Q: How can a nanobody grip a patch of strands and loops where hydrophobic side chains lie among hydroxyl groups and positive charges? The target is a 2-iminobutanoate/2-iminopropanoate deaminase-like protein from Astigmata.

Target sequence: MSIIFLRNFIQKSSNFYPFRRNFQILINEKMSPRRILSTPLAPMPIGPYSQAVQVGNQIYLSGQLGMNVRTGELLTESIQAEARQAFNNMKAVVESGGARMSDIVKLTIFIRDFNDFPAINDVMKEFFQSPFPARSTIGVQSLPKNARIELECIAVIE

Starting nanobody: QLQLVESGGGLVQPGGSLRLSCEASGFISRIVWTGWYRQAPGKQRELVAFINDDGSTYYADSVKGRFTISRDNAKNTVYLQMNSLRPEDTAIYYCAATEEIGGYQEQYWGKGTPVTVSS

Predicted structure:
Amino acid sequence: MSIIFLRNFIQKSSNFYPFRRNFQILINEKMSPRRILSTPLAPMPIGPYSQAVQVGNQIYLSGQLGMNVRTGELLTESIQAEARQAFNNMKAVVESGGARMSDIVKLTIFIRDFNDFPAINDVMKEFFQSPFPARSTIGVQSLPKNARIELECIAVIE
Amino acid sequence: QLQLVESGGGLVQPGGSLRLSCEASGFISRIVWTGWYRQAPGKQRELVAFINDDGSTYYADSVKGRFTISRDNAKNTVYLQMNSLRPEDTAIYYCAATEEIGGYQEQYWGKGTPVTVSS
Repeated sequence: MSIIFLRNFIQKSSNFYPFRRNFQILINEKMSPRRILSTPLAPMPIGPYSQAVQVGNQIYLSGQLGMNVRTGELLTESIQAEARQAFNNMKAVVESGGARMSDIVKLTIFIRDFNDFPAINDVMKEFFQSPFPARSTIGVQSLPKNARIELECIAVIE
Repeated sequence: QLQLVESGGGLVQPGGSLRLSCEASGFISRIVWTGWYRQAPGKQRELVAFINDDGSTYYADSVKGRFTISRDNAKNTVYLQMNSLRPEDTAIYYCAATEEIGGYQEQYWGKGTPVTVSS
């Protein structure tokens, strides 16, 4: 068996370079500390919290309200406008960590009025396609800034 | 406490160029992003460009291809190169940055540097 054949076999085994990114991600996840995510494309935190925290390939988002990014005021003209803004704010934070909306594995929706549920579902379909993330929808008595909806999610980059 | 000082503004003719500088000083923990906002008289402040701690950048659609943001870590300075300037770029330009301290984020603003684009 020639040395040239063994070298070619080893090089061909390493020709899986298109998948090296996933291998490097796994190694970095075991070695990486927490990363605080922040983007001016979503409302800045107004208290002791981060927009998101990334641990390895997992991103944990703080709750997102339907606030205008520039003014910090809720879009209250309709539940659809408020929900759409909340989803856009969530999208901006998810993307700041290098993830896509399709990388969201768990979504939690807090609402004050379940009569809004059909409208919120319609808005969600603007941002997600099948297969959909795991989801909980929870009725609450109140939300910050008298919001009608708040979103939080967990994303996983594979 | 983080302090931001802008410089490089001024009067320029349409089609001209300016380079804005934003120097960070004081107690600096971890800057998460630094960026530029602008506000024309009677208008809302708008985001122009920012640069993240990993070096990735963002540009508003109105300035893409004309403006370039860059960073010099040795000088703690972020630059905004503004080319092909137009009268609608006339504004006060503010530097802003978010610093992470003990898991909390604080946003800081400079005092602004005026840019006037006119004949």

A: In general, it has to cover nonpolar surface while leaving polar groups either a partner or access to water. All structures and binding outcomes here are computed, not measured. Numbering runs sequentially along each chain, without an antibody scheme, and each mutant is compared with the parent sequence, meaning the best design so far.

Q: Could R30W, in CDR1, weaken the interaction with the target?

A: Unlikely; predicted binding stays similar. The change trades a positive charge for a large aromatic ring, but neither version settles into a reliable pose, so there are no contacts to compare. The binder keeps Arg30.

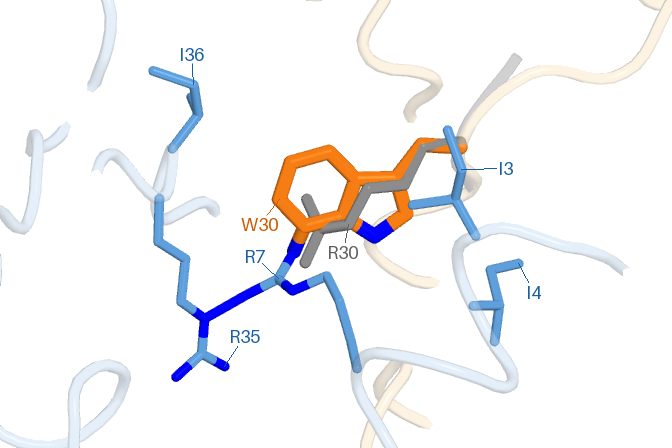
R30W near target Arg35 and Ile36, with the old side chain gray, the new one orange and target residues blue. In every panel, a dashed line is a polar contact in that particular model; the text follows the consensus of the predictions, so the two can differ.

Q: True or false: compared with the parent sequence, F50Y in CDR2 alters binding very little.

A: False; binding is predicted to deteriorate. Tyrosine adds a hydroxyl to the ring of binder Phe50, and with both complexes uncertain, the reason for its cost is unclear.

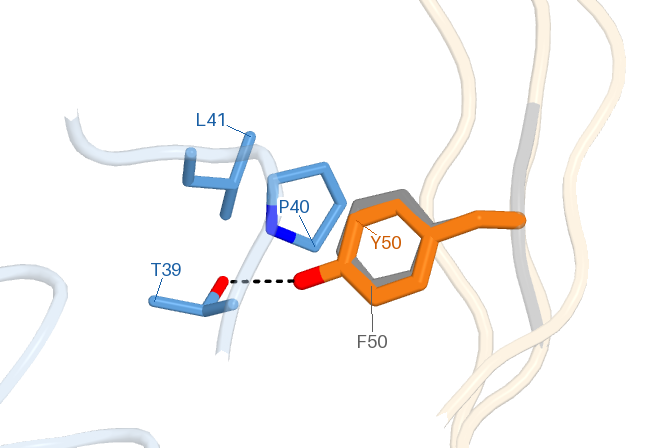
F50Y beside target Thr39, Pro40 and Leu41.

Q: Would the F50L mutant outcompete the parent sequence for the target?

A: No, it is expected to lose. Leucine is hydrophobic but lacks the flat ring, so shape or size may matter here, though no dependable pose supports that inference.

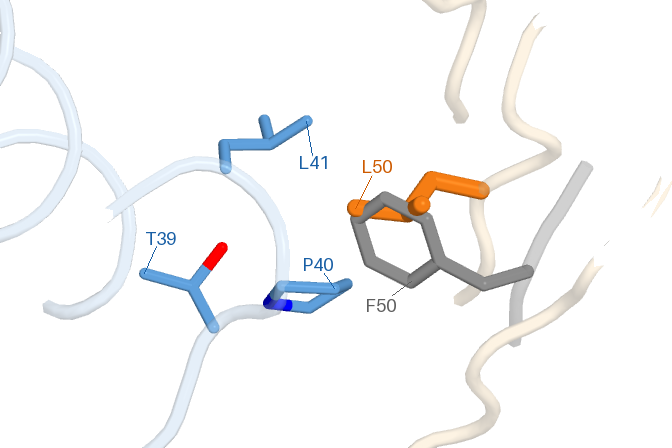
F50L with target Thr39, Pro40 and Leu41.

Q: Is F50M worth synthesizing if my goal is tighter binding?

A: No, it is predicted to bind worse. Flexible methionine may be a poor substitute for a rigid ring, but the binder's placement is again uncertain. Its Phe50 stays.

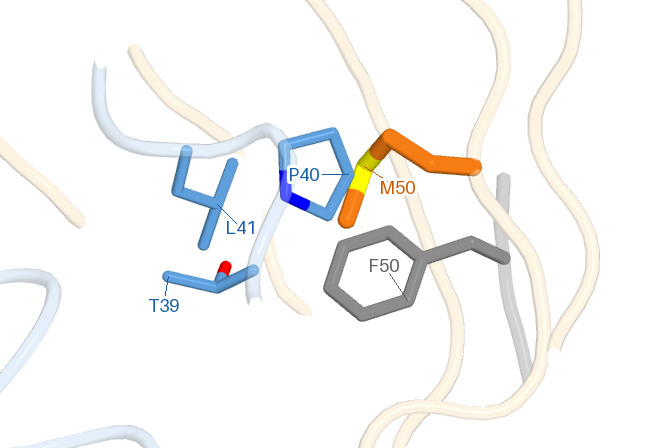
F50M near target Thr39, Pro40 and Leu41.

Q: Could N52T, also in CDR2, weaken the interaction?

A: Yes, the prediction is weaker binding. An amide gives way to a branched side chain with a hydroxyl, and there are no trustworthy contacts to explain the loss. The starting nanobody remains the parent sequence.

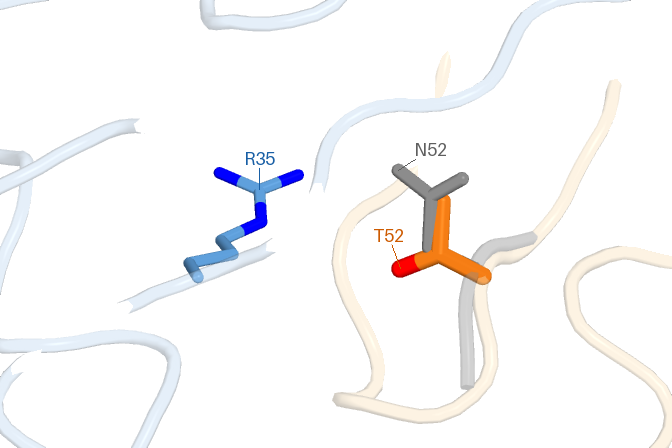
N52T and target Arg35.

Q: True or false: T98A, in CDR3, makes little difference to binding.

A: False; predicted binding improves. The binder now has a credible pose, in which its Ala98 only grazes target Ser38. So light a contact explains little, but the smaller side chain may let CDR3 settle more comfortably. T98A is carried forward.

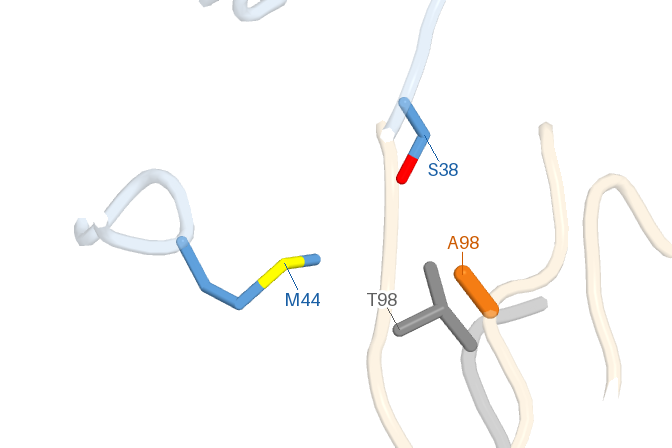
T98A with target Ser38 and Met44.

Q: Would D54F, in CDR2, outcompete this new parent sequence?

A: Plausibly not; the predictions have them evenly matched. Binder Asp54 has no consistent partner, whereas Phe54 rests against target Arg35 and Leu37. The pose shifts, bringing binder Gln44 against target Arg70 and separating binder Arg30 from the like charge of target Arg35. However, binder Asp53 loses its salt bridge to that arginine, and binder Gln107 leaves target Met44. Gains and losses may cancel, and the change is not kept.

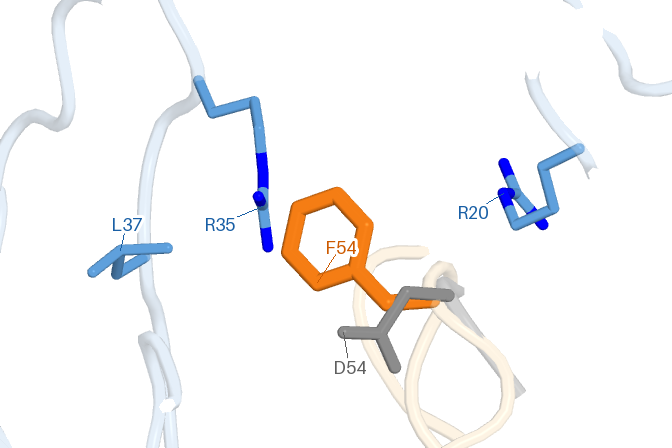
D54F among target Arg20, Arg35 and Leu37.

Q: Is V32L, in CDR1, worth making for tighter binding?

A: Yes, likely so, as the predicted gain is large. Both valine and leucine lie against target Ser38, so the contacts alone do not account for it. Leucine reaches farther and branches farther from the backbone, which may give a snugger fit. V32L joins T98A in the parent sequence.

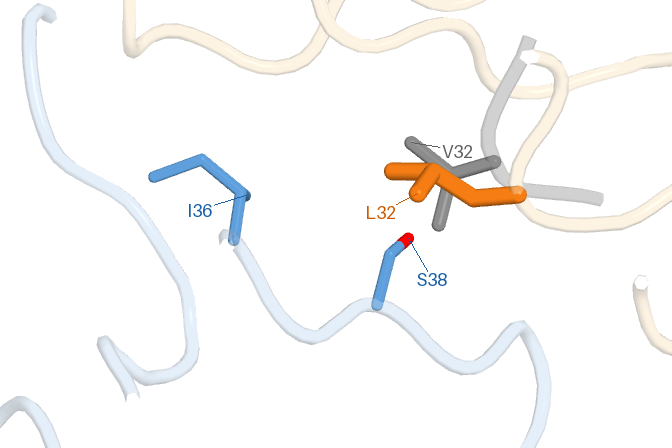
V32L beside target Ile36 and Ser38.

Q: Could W33Y, at the next CDR1 position, weaken the interaction?

A: Yes, it is predicted to weaken it greatly. Binder Trp33 hydrogen-bonds to target Ser38 and fits against that serine, Pro40 and Met44. With tyrosine, no reliable pose remains. The smaller ring probably cannot reproduce the indole's combination of a broad face and a well-placed hydrogen bond, so the tryptophan stays.

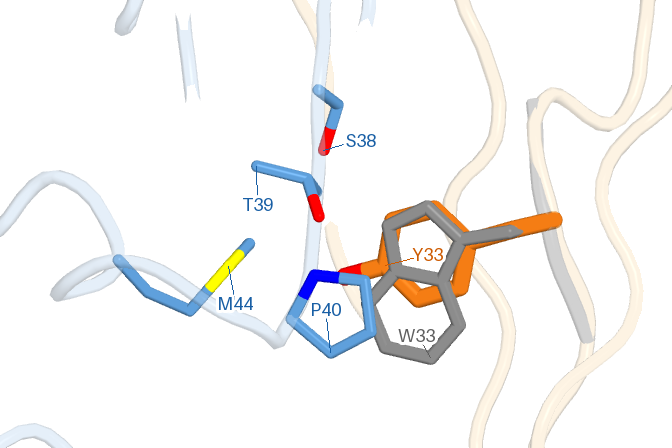
W33Y with target Ser38, Thr39, Pro40 and Met44.

Q: True or false: E100P, in CDR3, leaves binding much as it is.

A: False; computed binding gets worse. Glutamate and proline both contact target Ile36, but the binder's framework residue Gln44 loses touch with target Thr71. Proline restricts the backbone and may alter how the loop seats the binder, which keeps Glu100.

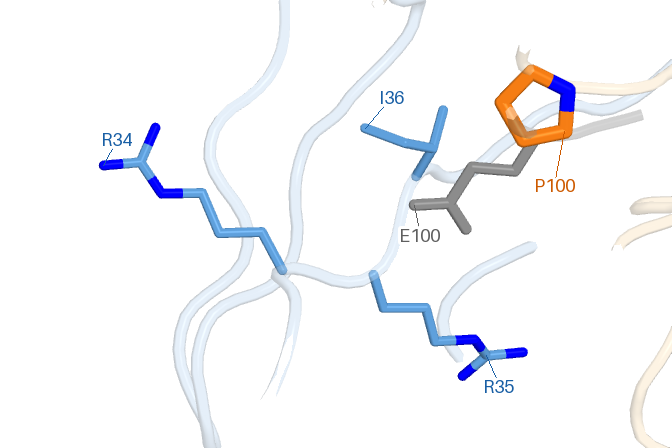
E100P near target Arg34, Arg35 and Ile36.

Q: With V32L/T98A in place, would F50L outcompete the parent sequence?

A: No, it is predicted to lose here too. Leucine still meets target Pro40 and Leu41, as phenylalanine does, and binder Leu32 gains contact with target Ile36. But binder Gln44, Gln105 and Gln107 lose their packing against target Thr71, Pro45 and Met44, respectively. The ring may help hold the wider interface in register.

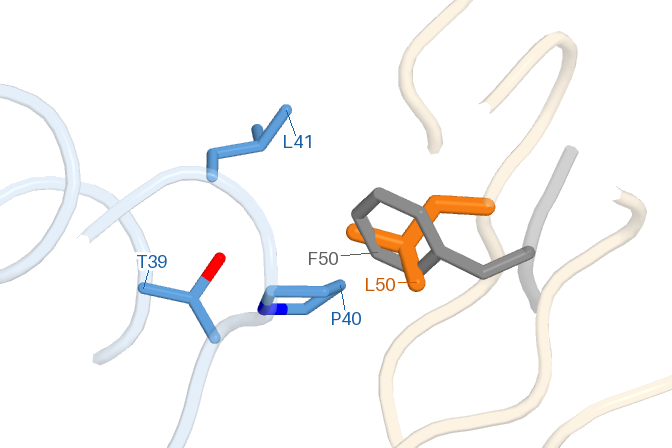
F50L alongside target Thr39, Pro40 and Leu41.

Q: Is F50Y worth synthesizing on this same background?

A: Probably not; predicted binding looks unchanged. Binder Tyr50 still covers target Pro40 and Leu41 and adds a hydrogen bond to target Thr39. Binder Asp54 gains packing and a salt bridge with target Arg35, binder Arg30 no longer sits near that charge, and binder Tyr104 meets target Gly47. Against this, binder Gln44 and Glu100 part from target Thr71 and Ile36.

The exchanges appear to balance. Since the same change is unfavorable in the starting nanobody, its effect seems to depend on the surrounding sequence. The binder retains Phe50.

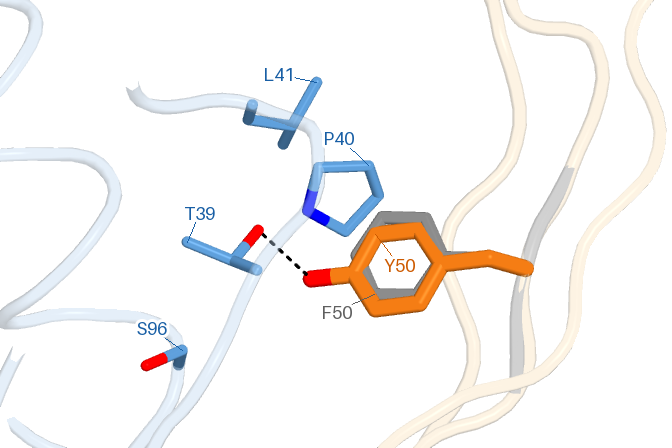
F50Y with target Thr39, Pro40, Leu41 and Ser96.

Q: Could W33S weaken the interaction?

A: Yes, modelled binding falls sharply. Serine is too small to span target Ser38, Pro40 and Met44 as binder Trp33 does, and the mutant has no convincing pose. Taken with tyrosine, this suggests that neither a hydroxyl nor a smaller ring can stand in for the indole.

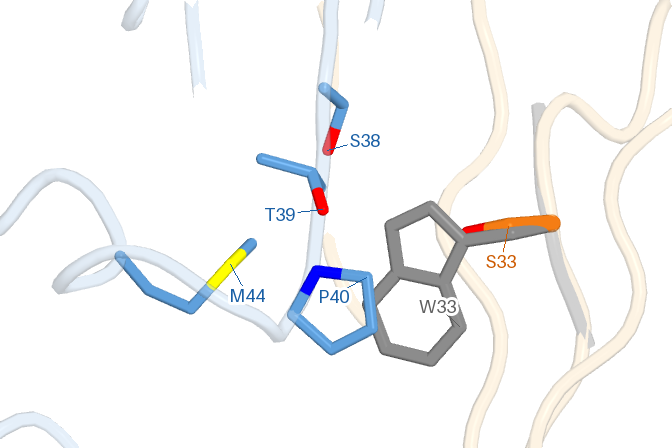
W33S near target Ser38, Thr39, Pro40 and Met44.

Q: True or false: Y58I, in CDR2, hardly affects binding.

A: False; predicted binding deteriorates a great deal. Binder Tyr58 lies against target Leu41, which isoleucine scarcely reaches. The pose also moves, and binder Gln44 loses target Thr71. Hydrophobicity alone seems insufficient without the ring's reach, and the tyrosine stays.

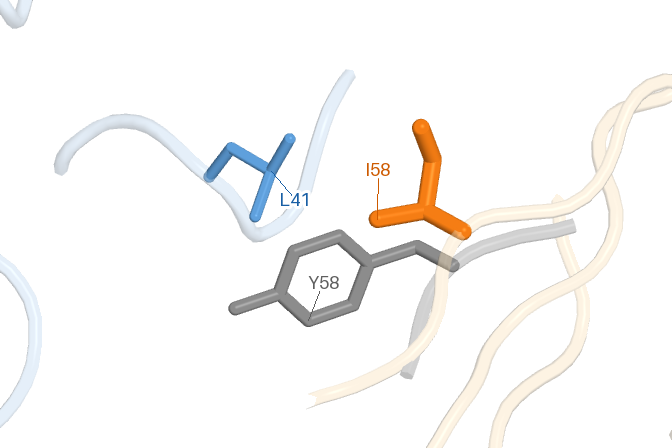
Y58I and target Leu41.

Q: Would Q105A, in CDR3, outcompete the parent sequence?

A: Yes, it is predicted to. Binder Gln105 hydrogen-bonds to target Ser38 and contacts target Pro45, while alanine only brushes target Ile36 and Ser38. Nearby, however, binder Gly103 gains a backbone hydrogen bond to target Ser50. Trimming the side chain may let the loop approach in a way that outweighs the lost contacts. Q105A enters the parent sequence.

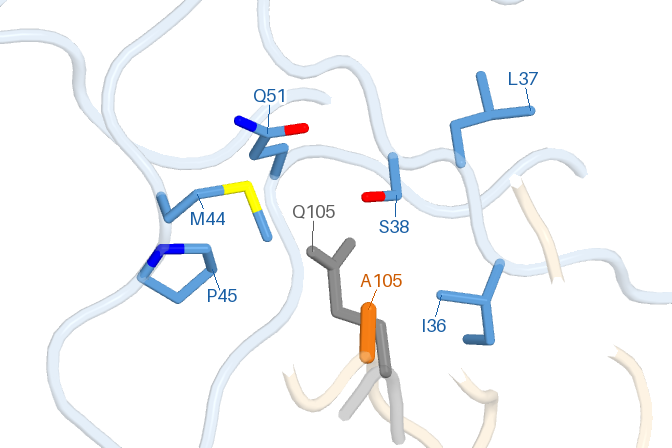
Q105A among target Ile36, Ser38, Met44 and Pro45.

Q: Is Q107M, also in CDR3, worth making for tighter binding?

A: Probably not; computed binding is about the same. Either side chain rests against target Met44. Methionine may suit that nonpolar neighbor, but binder Gln44 loses target Thr71, and binder Asp53 loses its salt bridge to target Arg35. The binder keeps Gln107.

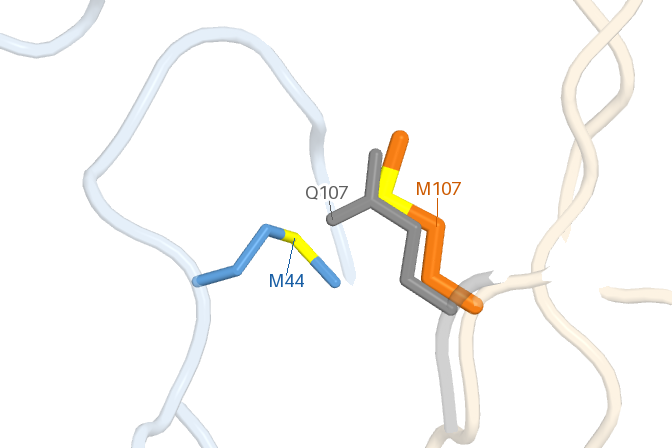
Q107M beside target Met44.

Q: Could L32D weaken the interaction?

A: Yes, the expected loss is large. Binder Leu32 sits against target Ser38, whereas the aspartate mutant cannot be placed with confidence. Burying a carboxylate is costly, and the order of leucine, then valine, then aspartate suggests a preference for nonpolar bulk. The leucine stays.

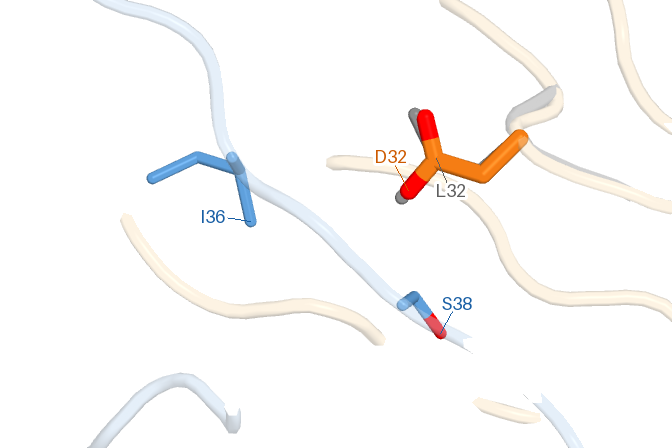
L32D with target Ile36 and Ser38.

Q: Which design comes out best overall?

A: The V32L/T98A/Q105A mutant, which is predicted to bind far better than the starting nanobody. Confidence in its modelled interface is moderate.

Its sequence is: QLQLVESGGGLVQPGGSLRLSCEASGFISRILWTGWYRQAPGKQRELVAFINDDGSTYYADSVKGRFTISRDNAKNTVYLQMNSLRPEDTAIYYCAAAEEIGGYAEQYWGKGTPVTVSS

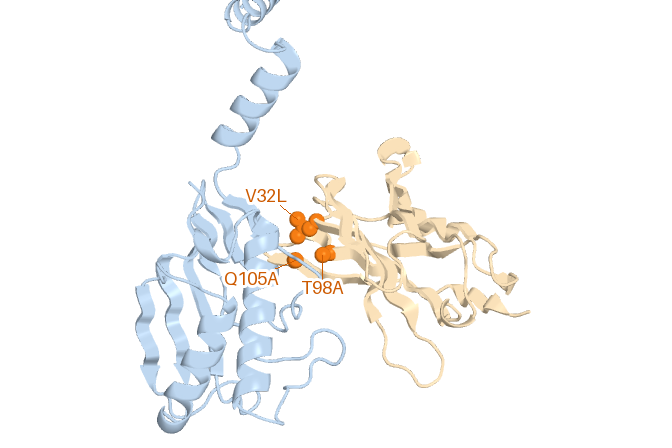
The whole complex, with the target pale blue, the binder pale orange and the V32L/T98A/Q105A side chains as orange spheres.

Q: So what does this target want from a binder?

A: The predictions favor aromatic cover for the target loop running from Ser38 to Met44. Binder Trp33 supplies a hydrogen bond and a broad face, binder Phe50 covers target Pro40 and Leu41, and binder Tyr58 reaches that same leucine. They also favor leucine at binder position 32 and small side chains at 98 and 105, where alanine may give CDR3 room to settle.

Around this core, binder Asp53 pairs with target Arg35, and the backbone of binder Gly103 bonds to target Ser50. Binder Gln44, Leu47, Glu100, Tyr104 and Gln107 meet target Thr71, Pro40, Ile36, Pro48 and Met44, respectively, though the worth of each contact is not isolated.

On the binder, the predictions argue against shrinking Trp33, giving up the rings at 50 or 58, placing aspartate at 32 or proline at 100, and, on the starting background, threonine at 52. They also suggest judging the interface as a whole, since a change that adds contacts in one place can lose them in another.